# Reading a nanobody interface on a Thermus YlxR protein

The starting design was a 115-residue nanobody modelled against a YlxR domain-containing protein from Thermus.

Target sequence: MKHVPIRMCVACRRRRPKGELLRILVTEEGFVIDPSGKRPGRGAYVCPDSPECRSEKRLRRFAGAKARALAEALAAYLGGEDGQGKDLPAG

Starting nanobody: EVQLVESGGGLVQTGDSLRLSCAASGSIFGVYYSAWFRQAPGKQRELVARVLSDGRTNYADFAKVRFTISRDTAKQTVYLQMSSLRPEDTAVYYCAVLNWRGRYWGQGTQVTVSS

Structure prediction before any mutation:
């Protein structure tokens, strides 16, 4: 019987196999996107295939005041090479 | 707080090259990306190029062939090499950094390309 690790997306709270999720390393200072999943430390997970799961609103409970920056970072990482970035407000 | 200072802008002729630099004052931690944006009069600020913390780059379509973003992490500096400049590249070019706290902007450097 094979064991498949299950994790919960911090944005939508759906449970999915760990390999289907993007890992975010949680540090005292902030969040680090960890696509390899191999960096040491406490991990959190987000659905990479759902734009709603990288919105500021969906991330606020997890990331608090850092949700806006994390959302933009995830959009940059997962959105690929789009030609137009929408600005976050300055400051 | 981090301050970003752009340099390298100026007045050039169509076909010329320019290299823009953006240096950070103070230590920057938790960087997600460094980028160049531009804004022409009467237009919205638009992405030119972005380099992510893992080294991957994103370019706007107009920049893919003619512009190259690079960075020197030790100097906390990001560069934009612009080649084959055209009058429509005339704009204020802004450096941006996104880190854990948010997005920071430089003051901008004017690039003007004459026919």
């Amino acid at each position: 019987m094979k064991h498949v690790p299950i994790r919960m997306c911090v944005a939508c709270r759906r449970r999915r196999p760990k390999g289907e999720l993007l890992r975010i390393l949680v540090t005292e200072e902030g969040f680090v996107i960890d696509p390899s999943g191999k960096r040491p430390g406490r991990g959190a997970y987000v659905c990479p295939d759902s734009p709603e799961c990288r919105s500021e609103k969906r991330l606020r409970r997890f990331a608090g005041a850092k949700a806006r920056a994390l959302a933009e970072a995830l959009a940059a990482y997962l959105g690929g090479e789009d030609g137009q970035g929408k600005d976050l407000p300055a400051g | 707080e981090v301050q970003l200072v752009e340099s390298g802008g100026g007045l050039v002729q169509t076909g010329d090259s320019l290299r823009l630099s953006c240096a950070a004052s103070g230590s920057i931690f938790g960087v997600y990306y460094s980028a160049w944006f531009r804004q022409a009069p009467g237009k919205q600020r638009e992405l030119v190029a972005r380099v992510l913390s893992d080294g991957r780059t994103n370019y706007a379509d107009f920049a893919k062939v003619r512009f190259t973003i690079s960075r020197d992490t030790a100097k906390q500096t990001v560069y934009l090499q612009m080649s084959s400049l055209r009058p429509e590249d005339t704009a204020v070019y802004y450096c941006a950094v996104l880190n854990w706290r948010g997005r920071y902007w430089g003051q901008g450097t004017q690039v003007t390309v004459s026919s």

Residues are numbered sequentially along each chain, without an antibody numbering scheme. All structures and changes in binding described here were computed, and none was measured.

The nanobody sat across a helical face of the target (A69, E72, A73, A76 and Y77) and a neighbouring strand containing F31. CDR1 bridged the two through Y32 and Y33. CDR2 met the target around A76 and Y77 and reached G80 and D82 beyond. In CDR3, L98 lay on the helix, W100 lay along the strand, and R103 reached both the target's E72 and its C-terminal tail, where framework residue W105 also rested.

Each trial changed the current lead, the best design up to that point, beginning with this one.

## 1. N58Y

N58, in CDR2, hydrogen-bonded to the backbone of the target's G80. In silico, the affinity of the N58Y variant was on par with the current lead, and the change was not kept.

The tyrosine only grazed the target's Q84. Elsewhere, the binder's L52 gained contact with A76 and its Y32 lost contact with A69. The bond to G80 appeared dispensable.

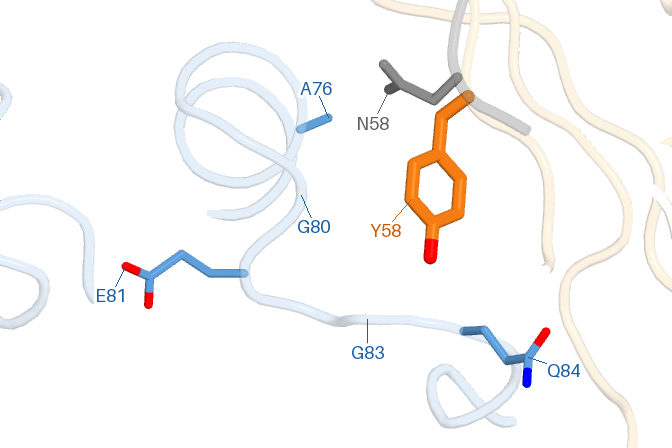
N58Y near the target's G80 and Q84, with the old side chain gray, the new one orange and target residues blue. Throughout, dashed lines are the polar contacts of just the one model drawn; the discussion ignores those that don't recur across predictions.

## 2. Y32R

Y32, in CDR1, hydrogen-bonded to the target's F31 backbone and lay against F31, A69 and A73. When Y32R was introduced, predicted binding declined sharply.

The variant could not be placed with confidence. Arginine is a flexible, charged substitute for a flat ring, and it probably suited this largely nonpolar patch poorly.

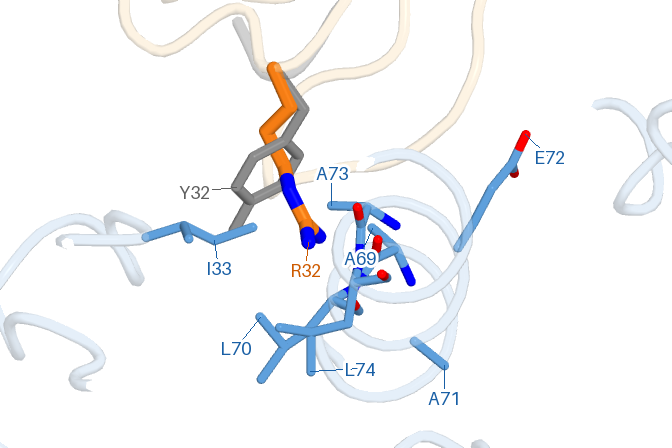
Y32R laid onto the earlier design's pose, near the target's I33, A69, L70 and A73.

## 3. R103K

R103, in CDR3, formed salt bridges with the target's E72 and D87, hydrogen-bonded to the K86 backbone and touched L88. With R103K, affinity was predicted to rise, and this variant became the current lead.

Lysine kept both salt bridges and pressed against E72, giving up K86 and L88, while the binder's Y32 lost contact with A69. The slimmer side chain may have fitted more comfortably beside E72 while preserving the positive charge.

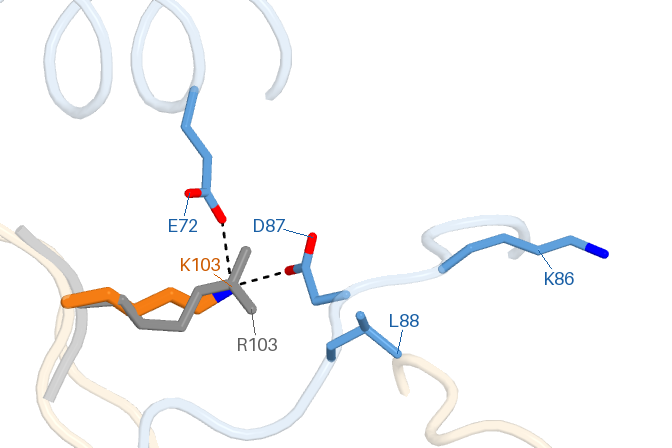
R103K with the target's E72, K86, D87 and L88.

## 4. K103T

The newly installed K103 lay against the target's E72 and paired with the charges of E72 and D87. Per the model, K103T probably impaired recognition of the target, and by a wide margin, so lysine stayed.

Threonine merely brushed E72. Short and neutral, it could form neither salt bridge, which suggests that this acidic spot called for both reach and positive charge.

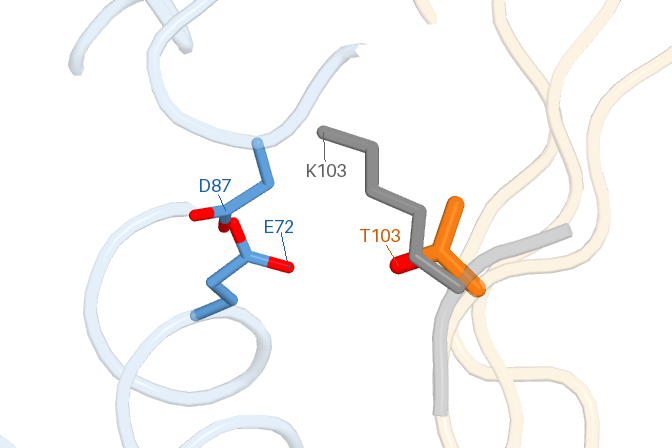
K103T with the target's E72 and D87.

## 5. L98S

L98, in CDR3, nestled against A69, E72 and A73 on the target helix. In silico, the affinity of the L98S variant fell far below the current lead.

No reliable pose emerged. Alanines leave a shallow, nonpolar surface on a helix, and small, polar serine presumably could not cover it as leucine had.

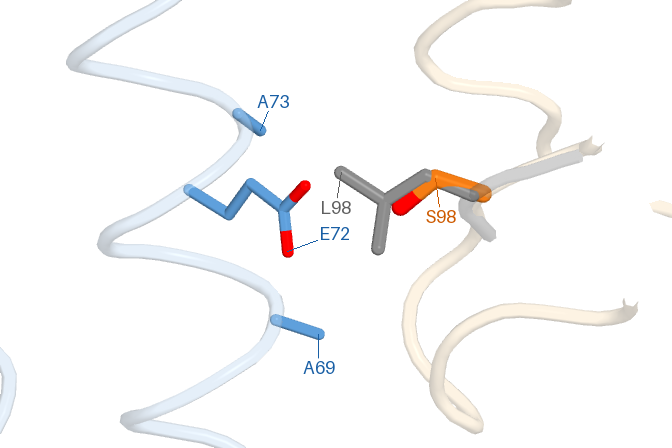
L98S laid onto the earlier design's pose, beside the target's A69, E72 and A73.

## 6. R56P

R56, in CDR2, rested on the target's Y77 and hydrogen-bonded to its backbone. When R56P was introduced, predicted binding held steady, and the lead kept its arginine.

Proline made no lasting contact with the target, but its neighbours in the loop did: S53 hydrogen-bonded to Y77, and D54 settled against it. These contacts may have made up for the missing arginine.

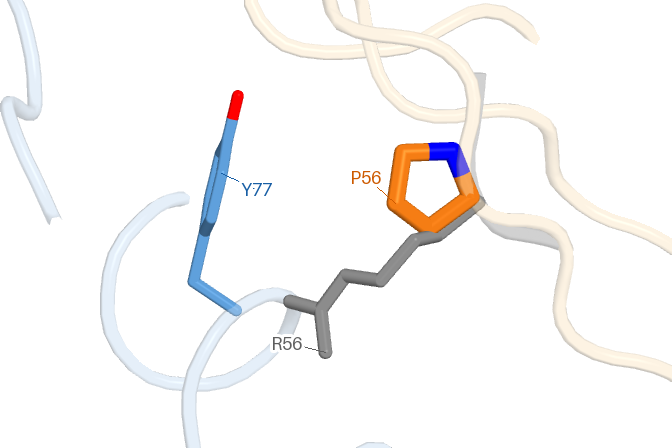
R56P beside the target's Y77.

## 7. L98P

L98P replaced the leucine lying on the target's A69, E72 and A73 with proline. With this change, affinity was predicted to fall steeply.

The model found no convincing placement. Proline is nonpolar, but its ring curls back onto the backbone, so it probably lacked leucine's reach and may also have distorted the base of CDR3.

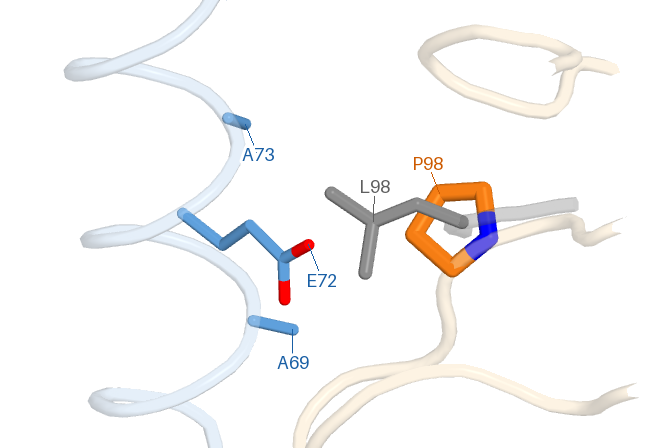
L98P laid onto the earlier design's pose, beside the target's A69, E72 and A73.

## 8. R56Y

R56Y put an aromatic ring where arginine had contacted the target's Y77 and bonded to its backbone. Per the model, the change probably weakened recognition severely.

Tyrosine found no stable contact, and the binder's K103 lost its salt bridge to D87. Losing the arginine's contacts cannot be the whole explanation, since proline had lost them too. The difference may be that no neighbouring residue stepped in at Y77 this time.

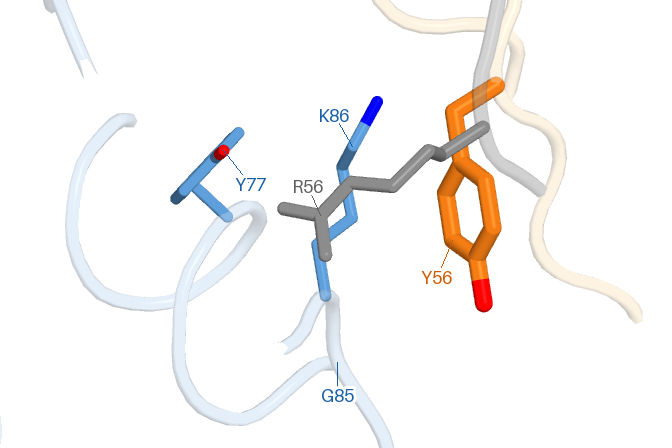
R56Y with the target's Y77, G85 and K86.

## 9. Y33W

Y33, in CDR1, hydrogen-bonded to the target's E72 and lay against E72 and A76. In silico, the affinity of the Y33W variant declined relative to the current lead.

Tryptophan still touched E72 but lost the hydrogen bond and the A76 contact. The binder's Y32 regained A69 and its R50 bonded to the G80 backbone, evidently without making up the difference. Tyrosine's hydroxyl was probably better placed for the glutamate than anything the larger ring offered.

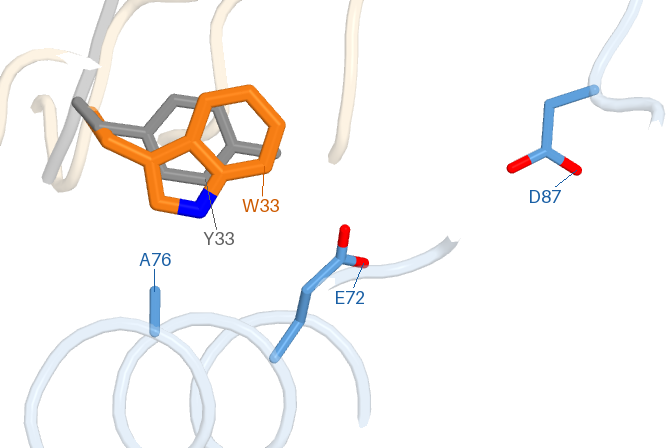
Y33W with the target's E72, A76 and D87.

## 10. L98I

L98I swapped the leucine on the target's A69, E72 and A73 for its isomer. When it was introduced, predicted binding dropped substantially.

The resulting pose was too uncertain to interpret. Isoleucine matches leucine in size and greasiness but branches closer to the backbone, so shape appeared to matter here as well as hydrophobicity.

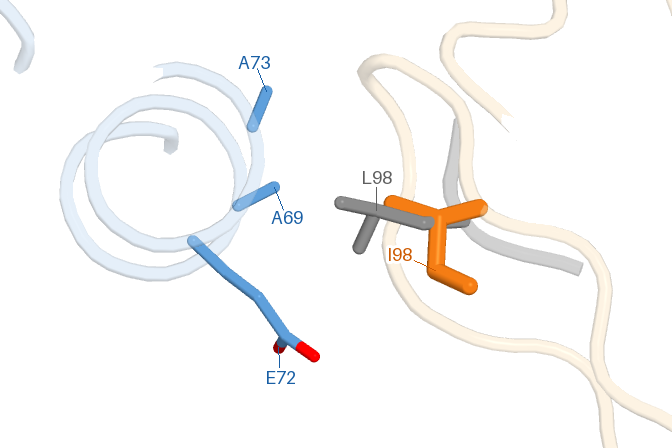
L98I laid onto the earlier design's pose, beside the target's A69, E72 and A73.

## 11. W100R

In the current lead, W100 of CDR3 lay over the target's E29 and G30. With W100R, affinity was predicted to fall a long way.

There was no dependable pose, despite the chance of pairing arginine with E29. Glycine leaves the backbone exposed, and a broad, flat tryptophan ring probably covered that surface better than a flexible, charged chain could.

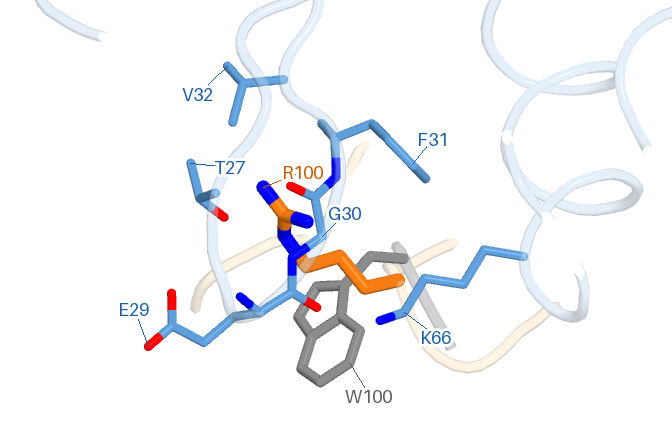
W100R laid onto the earlier design's pose, near the target's E29, G30, F31 and K66.

## 12. K103Y

K103Y placed tyrosine where lysine had formed salt bridges with the target's E72 and D87. Per the model, this probably impaired recognition.

Tyrosine only skimmed the two acids. The binder's Y33 also lost its hold on E72, although its Y32 and N58 picked up A69 and G80, respectively. Together with the threonine result, this suggested that a neutral side chain, small or large, could not stand in for the charge.

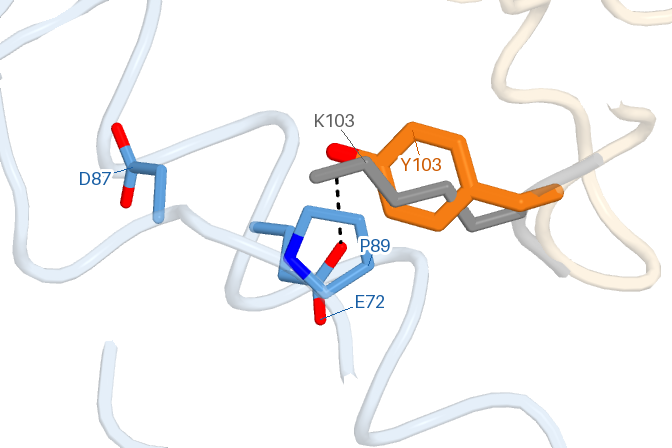
K103Y with the target's E72, D87 and P89.

## 13. L98V

L98V shortened the side chain resting on the target's A69, E72 and A73. In silico, the variant's affinity was far lower than that of the current lead.

Its position on the target was left unresolved. Valine branches early, like isoleucine, and is smaller still, so it likely fell short of the helix.

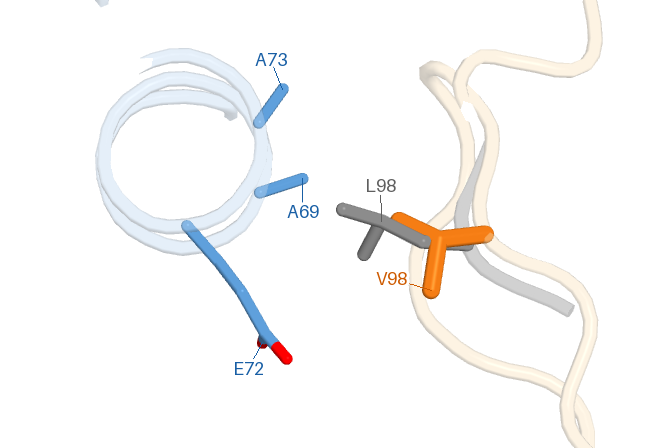
L98V laid onto the earlier design's pose, beside the target's A69, E72 and A73.

## 14. R101N

R101, in CDR3, had no persistent contact with the target. When R101N was introduced, predicted binding improved, and the design carrying both R103K and R101N became the current lead.

Asparagine hydrogen-bonded to the target's K66, and the adjacent W100 of the binder now lay against F31 as well. A likely reading is that a neutral amide could accept a bond from lysine, whereas the positive arginine would have been repelled.

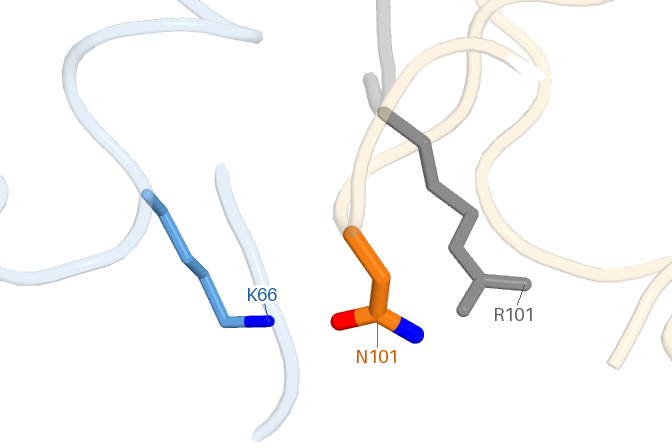
R101N beside the target's K66.

## 15. L52F

L52, in CDR2, sat against the target's A76 and Y77. With L52F, affinity was predicted to hold steady, and the change was not carried forward.

Phenylalanine touched the same residues, while the binder's Y32 gained contact with L70 and its D54 hydrogen-bonded to Y77. The site seemed to have room for a nonpolar ring without rewarding it.

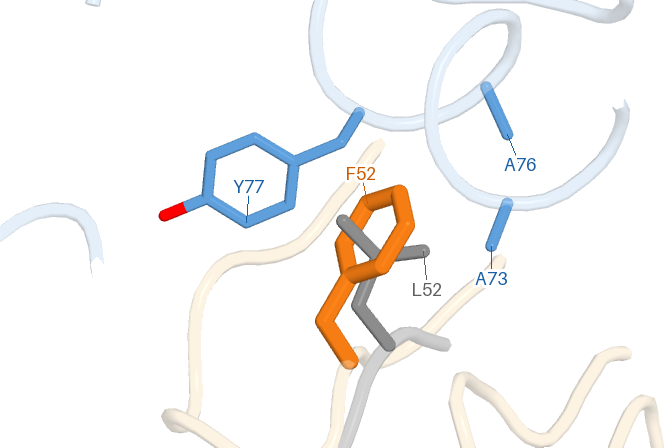
L52F with the target's A73, A76 and Y77.

## 16. L98V with N101 in place

L98V was tried again, now in the lead containing N101, where leucine still covered the target's A69, E72 and A73. Per the model, it probably reduced recognition.

This time there was a pose to inspect, though it had shifted. Valine hardly reached A69 and E72, and the binder's W100 lost both its packing and its backbone bond at F31, while its Y32 gained L70. This suggested that leucine also helped seat CDR3 against the strand.

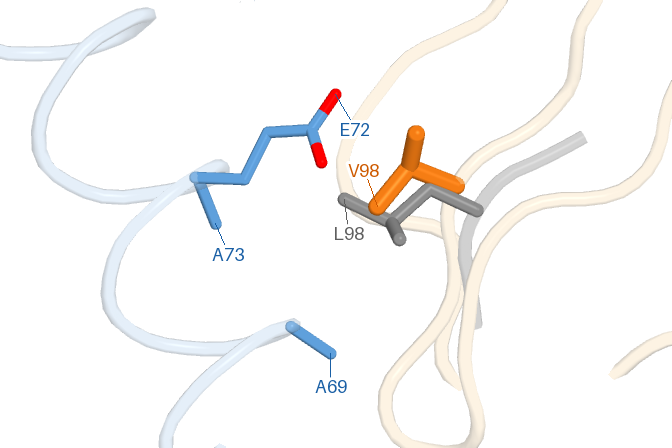
L98V with the target's A69, E72 and A73.

## 17. L98M

L98M offered an unbranched, nonpolar side chain in place of the leucine on the target's A69, E72 and A73. In silico, the variant's affinity declined relative to the current lead.

Methionine reached the same residues, but contacts loosened elsewhere. The binder's L52 lost Y77, its W100 lost the F31 backbone bond, and its K103 no longer packed against E72. Leucine's particular shape probably positioned the surrounding interface better than this more flexible chain did.

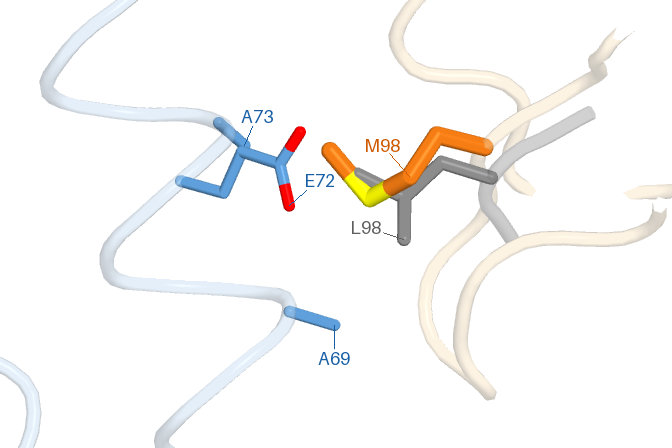
L98M with the target's A69, E72 and A73.

## 18. L52Y

L52Y put tyrosine in place of the leucine touching the target's A76 and Y77. When it was introduced, predicted binding declined.

Tyrosine kept those contacts and added a hydrogen bond to the A76 backbone, but the binder's R56 lost its bond to the Y77 backbone. Since phenylalanine had been tolerated, the hydroxyl was the likely cause, perhaps because accommodating it disturbed the local fit.

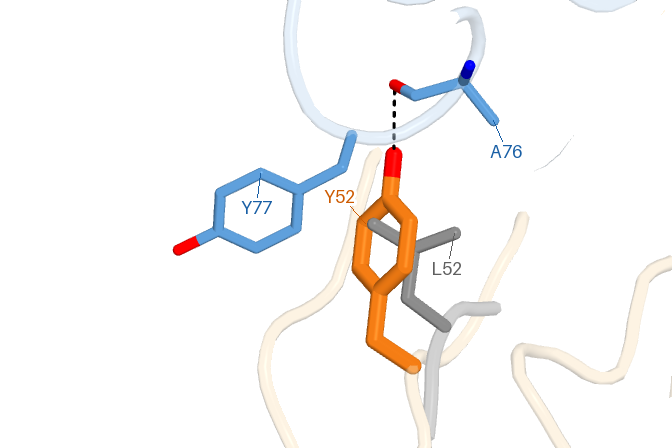
L52Y with the target's A76 and Y77.

## The final design

The best design was the lead from trial 14, carrying R103K and R101N. Its predicted binding was far better than that of the starting nanobody, and its interface was modelled with confidence.

Final sequence: EVQLVESGGGLVQTGDSLRLSCAASGSIFGVYYSAWFRQAPGKQRELVARVLSDGRTNYADFAKVRFTISRDTAKQTVYLQMSSLRPEDTAVYYCAVLNWNGKYWGQGTQVTVSS

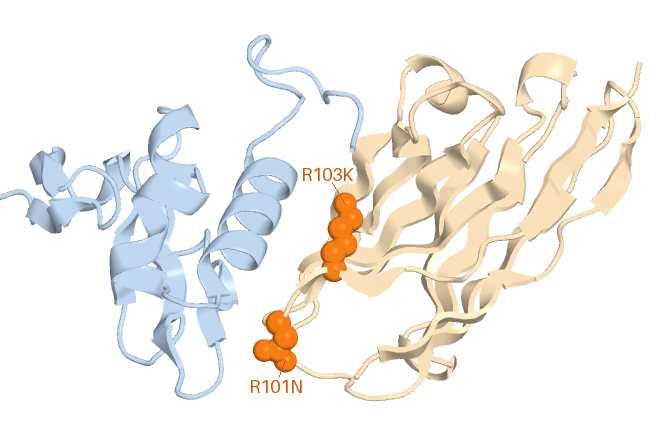
The whole final complex, with the target pale blue, the binder pale orange and the side chains that differ from the start as orange spheres.

## What this target wants from a binder

The predictions favor a closely fitted nonpolar centre. The binder's L98 covered the target's A69, E72 and A73, and every substitute tried did worse, even isoleucine and methionine. Around it, they favor the binder's aromatic residues: Y32 and W100 to lie against F31 and bond to its backbone, and Y33 to hydrogen-bond to E72.

At the polar edges, they favor lysine at binder position 103, facing the target's E72, and neutral asparagine at 101, facing K66. The final interface no longer included the contacts with the target's tail, so the helix and strand look like the surfaces to build on. In CDR2, leucine or phenylalanine at 52 suited the target's A76 and Y77, and R56 held Y77, although proline was tolerated there, with its neighbours taking over the contact.

The changes to avoid, by these predictions, are arginine at binder positions 32 or 100, tryptophan at 33, tyrosine at 52 or 56, a neutral residue at 103, and any reshaping of L98.